Design review of a minibinder against a putative pre-16S rRNA nuclease

The target, a putative pre-16S rRNA nuclease from Gammaproteobacteria: MIVIGLDFGLKHLGVSVGDTHSCVANPVGSIYSKSNNFFVKLDAIIRQWCPALIVIGMPLNADGTKQPLSGLVTQFGNQCKERYNLNIEYVDERWTTVEAKAQLFAEGGVKKLDKSLIDAASAQIILQQWFDINSRKS

The starting minibinder, 76 residues long: SEEFVDFKSLRDFLGFLRYLLKEVFARFGGVSDREIDEVLREVRREYAGQEPIRISSSEMHRILGNLVRELLRRRR

Backbone model:
């Protein structure tokens, strides 16, 4: 079955796609929305791929407590479930080592293409982690 | 919809891929230059002799996705 992986952010949504038969995640792209409304473009991606499942990265602190973004991710997942009538699963991002220092590239060195590539690849890693965790279930 | 990126040399192209891999993996445990060099070997062979190199945005996504997949495989 086709699975869409999402890396949710306030202005950017990283997108990846995979197949449960191959268990391989691939980057698709990034959706930008200044208003944090990704649904215009996400609708087209859902129509194109017809996924059976959406997987979203859940940002948690190392001790399992929620970050400020965690609540927004849950809200976004609920909107996707209602809008697309799809199951939503979350991948716990505690498996990653987070760079504690702010990235210097927030200083405007990242071009539109760079950001799209990075976001899509991040969503790919999230979806691949979901495949790795769930390979034992089938 | 197709944007293109031009690289004057293979060195510039591989340097850009290294930069992207470091940015991507910064929040996923990081990635060493040795790991990057190993996965860039295939790209170096594929694009040898093709200077200047012109890459579409779609092809950049595919190339980066293949590199990310190979790096993740090595961590299993």

The site centred on a helical stretch of the target bearing the hydrophobic residues L117, I118, A121 and I125. The binder laid its first and third helices against it, while the loop after helix 1 reached target D7 and E93. All structures and binding outcomes here are predictions, with no experimental measurement behind them. Each variant was made from, and compared with, the best design up to that point, called the parent sequence.

The variant S57→E was predicted to fall far short of the parent sequence. Binder S57, in helix 3, had only grazed target L113, and the glutamate variant could not be placed reliably on the target. The edit added length and a negative charge, but so faint an original contact did not explain the loss.

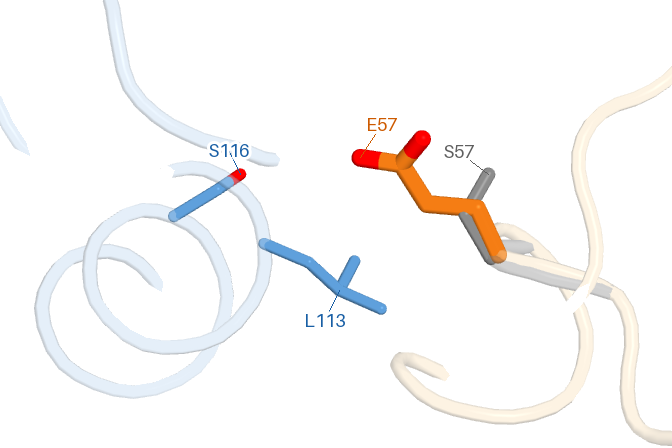
S57→E overlaid on the parent's pose near target L113 and S116, with the old side chain gray, the new one orange and target residues blue. Only one of the repeated predictions is pictured each time, with dashes for its possible hydrogen bonds; some don't hold up in repeat predictions, and the text doesn't count them.

After Y19→R + L20→E, the modelled binder held the target much more loosely. In helix 1, binder Y19 had rested against target D114, and L20 against D114 and I118. No dependable bound arrangement emerged. A carboxylate in place of leucine would suit neither the aspartate nor the isoleucine, although the two edits were not tested separately.

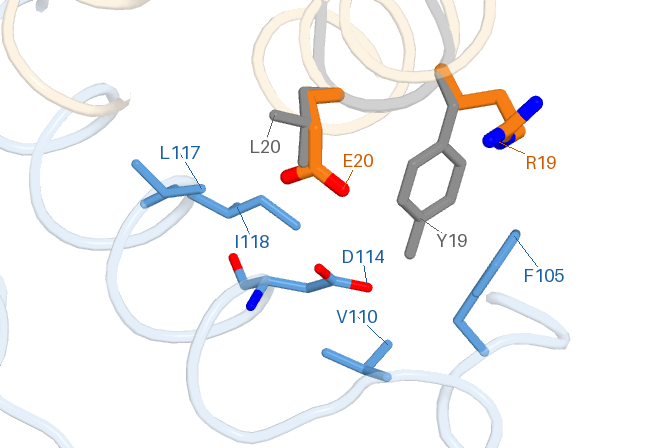
Y19→R + L20→E overlaid on the parent's pose, with target D114, L117 and I118.

Introducing F28→N sharply lowered predicted binding. From the loop after helix 1, binder F28 had set its ring against target S122, I125 and I126. With asparagine the binder's position became uncertain, probably because a small polar amide could not cover that largely hydrophobic patch.

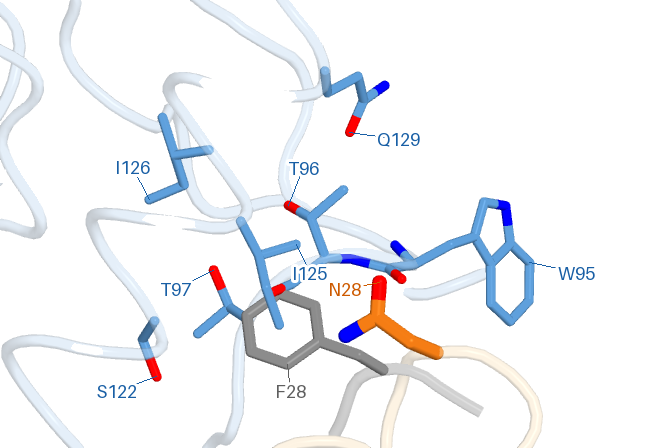
F28→N among target T96, S122, I125 and I126.

Much weaker binding was computed for F25→Q + A26→G, both at the end of helix 1. Binder F25 had contacted target I125, whereas A26 had merely brushed target T97 and Q103. The variant gave no trustworthy complex. Loss of the aromatic contact, a helix loosened by glycine, or both could have been responsible.

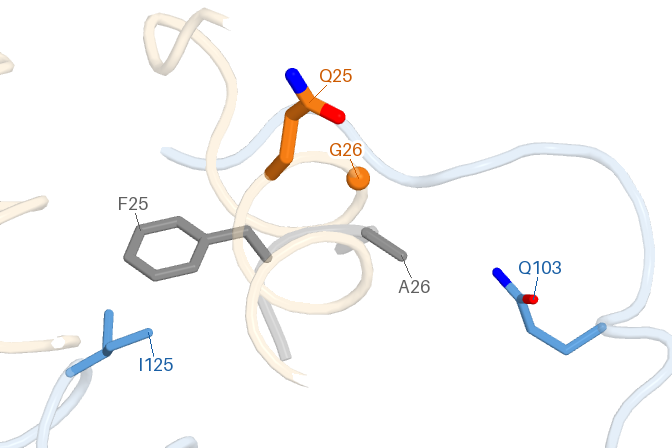
F25→Q + A26→G superimposed on the parent's pose, beside target Q103 and I125.

With E23→R in helix 1, predicted affinity held about steady. Binder E23 had lain against target I118, and arginine kept that contact while adding a salt bridge to target E107. Both side chains have an aliphatic stem, which may have mattered more than the charge at the tip. The edit was not kept.

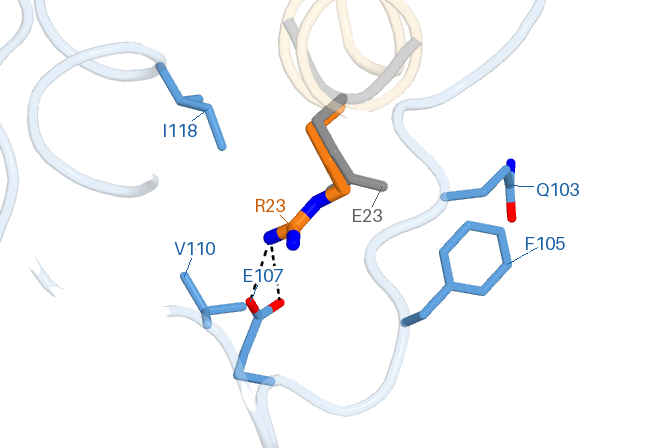
E23→R with target Q103, E107 and I118.

The variant H61→Y outperformed the parent sequence in the prediction. In helix 3, binder H61 had hydrogen-bonded to target S116 and touched L117. Tyrosine gave up the hydrogen bond but lay against both residues and also reached target V28, G29 and A120. The larger ring apparently bridged the target's helix and the neighbouring strand. Y61 was carried forward.

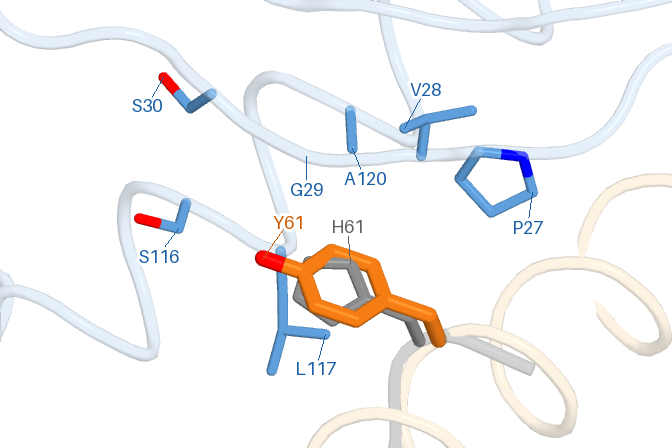
H61→Y with target V28, G29, S116, L117 and A120.

After E23→R + G65→S, the binder was expected to grip the target far less tightly. The backbone of binder G65, in helix 3, had hydrogen-bonded to target Q124, and binder E23 had touched target I118. The variant had no well-defined placement. Because R23 had been tolerated earlier, suspicion fell on serine, whose side chain may have crowded a close backbone approach, but it was not tried alone.

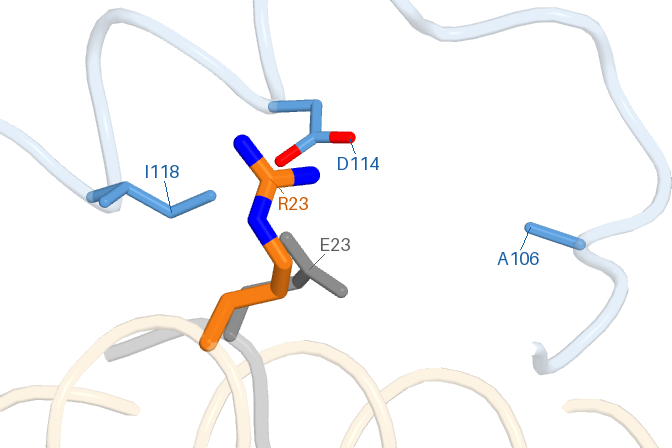
The E23→R edit of this pair, near target A106, D114 and I118.

Introducing G65→P + R76→N greatly reduced computed binding. Binder G65 had bonded to target Q124, and the terminal R76 had formed a salt bridge with target D132 while sitting near the like-charged target R136. The new contacts could not be assigned. Proline lacks a backbone NH and distorts helices, making it a plausible cause, though removal of the salt bridge may have contributed.

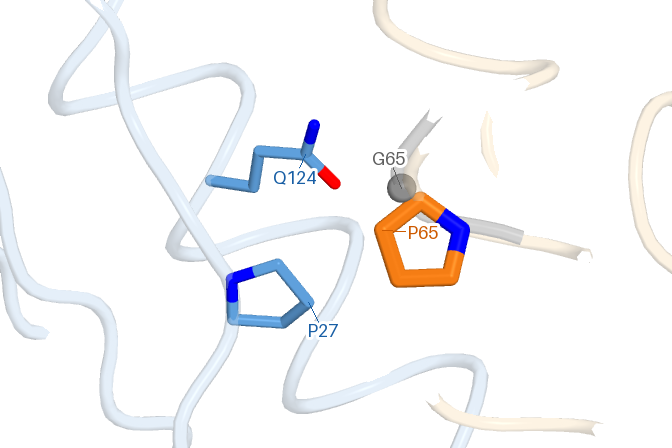
The G65→P edit of this pair, near target P27 and Q124.

Tighter binding was computed for R69→Q in helix 3. Binder R69 had touched target V24 and hydrogen-bonded to N26. Glutamine kept the first contact and exchanged the second for hydrogen bonds to target Q128 and the backbone of target A25. Its shorter side chain, which both donates and accepts hydrogen bonds, seemed a better fit between strand and helix. Q69 joined Y61 in the parent sequence.

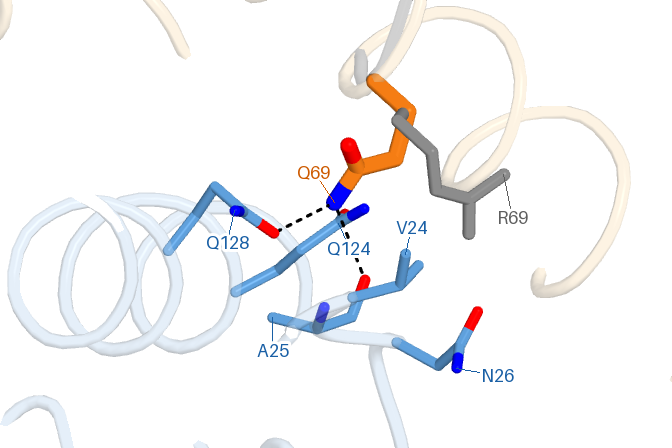
R69→Q with target V24, A25, N26 and Q128.

With L72→R, late in helix 3, predicted affinity fell steeply. Binder L72 had leaned on target Q128, and arginine did so too, adding a salt bridge to target D132. Elsewhere, binder L20 gained contact with target L117, and binder Q69 lost target V24. The new ion pair may have been too exposed to repay the loss of leucine, but the contacts did not account for so large a drop.

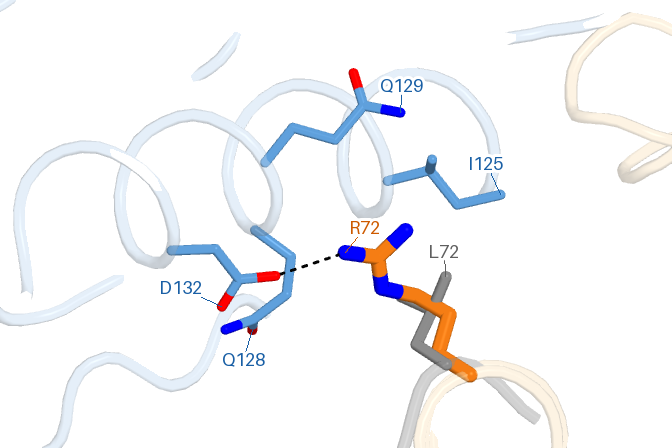
L72→R with target I125, Q128, Q129 and D132.

The variant Y47→F roughly matched the parent sequence in predicted binding. Neither residue at this helix 2 position made a lasting contact with the target, so removing the hydroxyl presumably changed little at the interface. Y47 was retained.

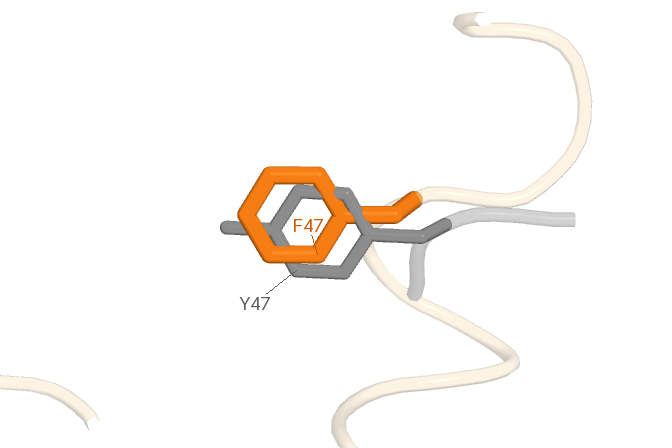
Y47→F, with no target residue close enough to be drawn.

After V24→F in helix 1, the binder's modelled hold on the target was far looser. Binder V24 had nestled against target I118 and A121, and phenylalanine left no convincing bound structure. Since both side chains are hydrophobic, the likely problem was size, with the ring too large for the space valine occupied.

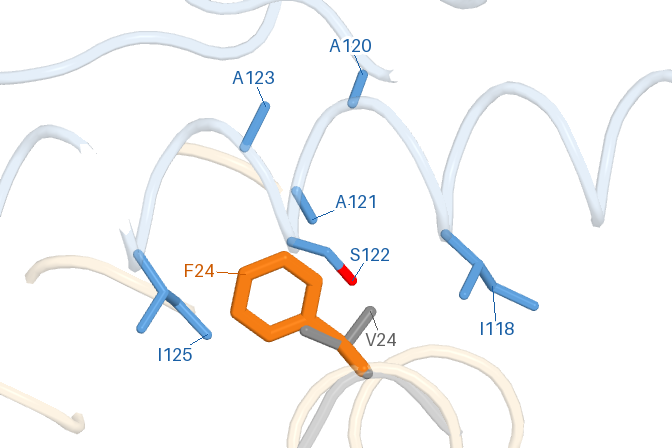
Binder V24→F overlaid on the parent's pose, with target I118, A121, S122 and I125.

Introducing F28→L + L64→V lowered predicted binding by a wide margin. In this parent sequence, binder F28 had touched target W95, S122, I125 and I126, whereas leucine reached only T96 and I125. In helix 3, binder L64 had covered target L117 and A121, and valine kept only L117. New contacts from binder V5 to target L113 and from binder L20 to target L117 did not compensate. Both smaller side chains probably underfilled the interface, though neither could be blamed individually.

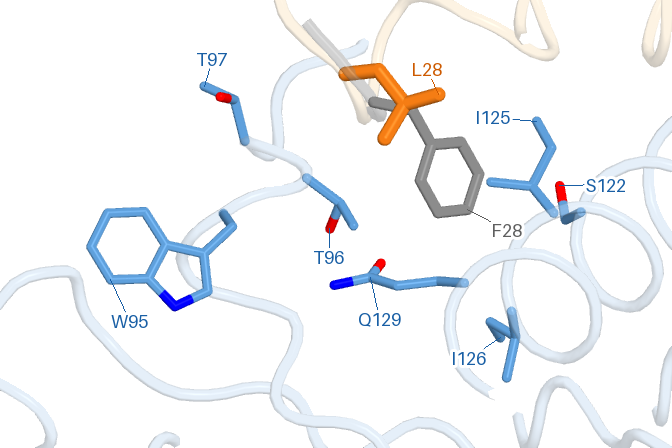
The F28→L edit of this pair, among target W95, T96, S122, I125 and I126.

Stronger binding was computed for E42→P + S57→E. Binder position 42, in helix 2, had no persistent target contact before or after. Binder E57 now rested against target L113, which serine had only skimmed. Binder L20 also gained target L117, while binder F28 lost target W95. S57→E alone had fared very badly in the starting design, so its effect may have depended on P42, or on Y61 and Q69; the contacts did not settle this. Both edits were carried forward.

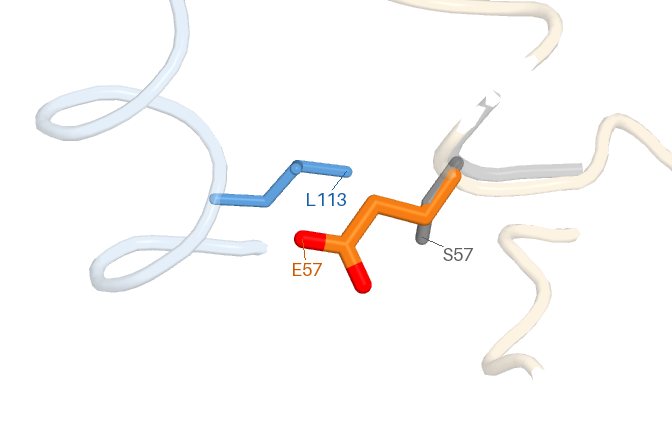
The S57→E edit of this pair, beside target L113.

When L72→R was made in the updated parent sequence, expected affinity again dropped sharply. Where leucine had touched target Q128, arginine contacted I125 and Q128 and paired with D132. Binder Q69 gained packing against target Q128, and binder F28 lost target I126. The repeat suggested that a compact hydrophobic residue suited this position better than a long charged one.

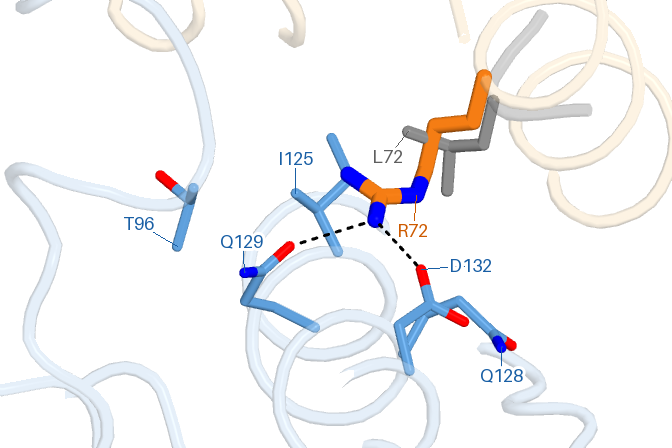
L72→R with target T96, I125, Q128 and D132.

The variant L71→I + L72→R was predicted to perform far below the parent sequence. Binder position 71, in helix 3, made no consistent target contact with either side chain. R72 again added target I125 and a D132 salt bridge to leucine's Q128 contact, while binder Q69 gained packing on target Q128 and lost target V24. The arginine alone had been enough for a large loss, and isoleucine did not rescue it.

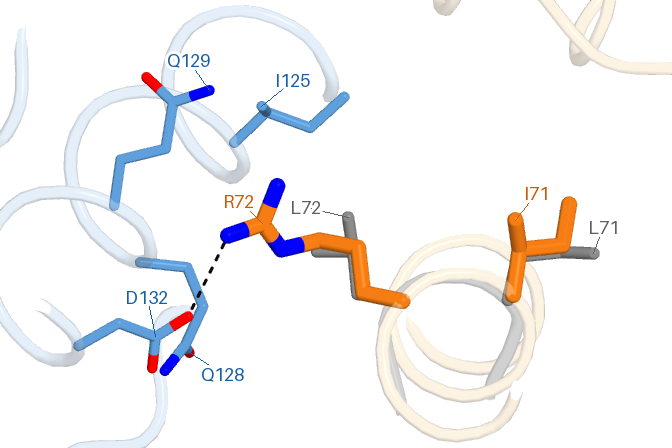
L71→I + L72→R with target I125, Q128, Q129 and D132.

After E23→F, the binder was computed to hold the target much more weakly. Binder E23 had lain on target I118, but phenylalanine met target A102, Q103 and A106, and the binder sat differently. Given that arginine had been tolerated here, the rigid ring was a likelier cause than the loss of negative charge.

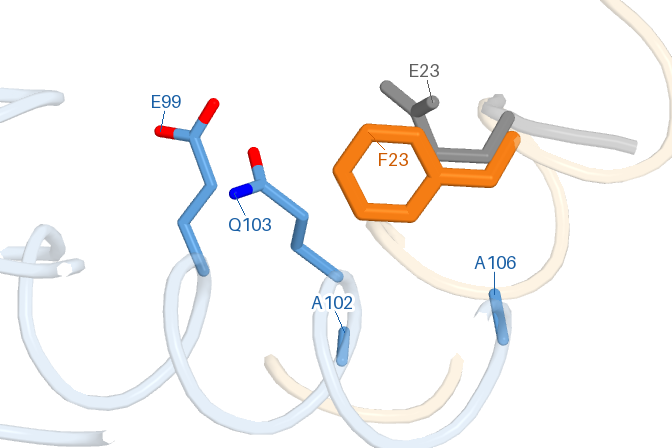
E23→F with the parent binder overlaid on the variant's pose, near target A102, Q103 and A106.

The best design overall carried E42→P + S57→E + H61→Y + R69→Q. It was predicted to bind far better than the starting design, and its interface was modelled with confidence.

Its sequence: SEEFVDFKSLRDFLGFLRYLLKEVFARFGGVSDREIDEVLRPVRREYAGQEPIRISESEMYRILGNLVQELLRRRR

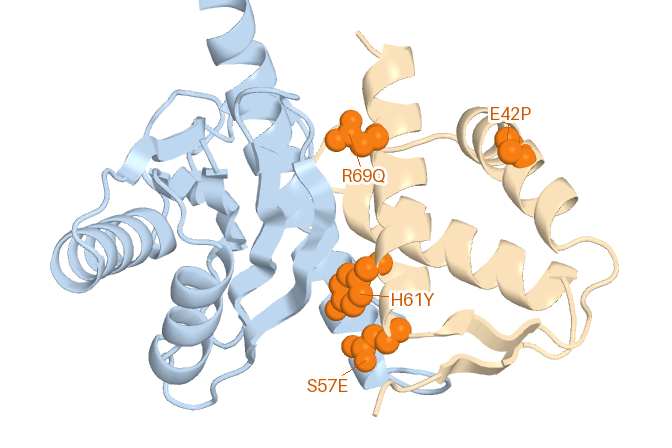
The whole final complex, with the target pale blue, the binder pale orange and the changed side chains P42, E57, Y61 and Q69 as orange spheres.

The predictions favored a closely fitted hydrophobic face over target L117, I118, A121 and I125, supplied by binder F16, L20, V24, F25, F28, M60, L64 and V68. Within it they preferred a small side chain at 24 and an aromatic ring at 28. Around it they favored tyrosine at binder position 61 and glutamine at 69, each linking the target's helix to a strand, along with leucine at 72 and a flexible side chain of either charge at 23. Binder G65, against target Q124, appeared best left alone, although it was changed only in paired edits, and E57 helped only as part of a pair with P42. Salt bridges from binder R27 to target D7 and E93 and from binder R76 to target D132 completed the interface, but their value was not isolated. The predictions argued against polar or smaller replacements in the hydrophobic face, phenylalanine at binder positions 23 or 24, and arginine at 72, even with the salt bridge it offered.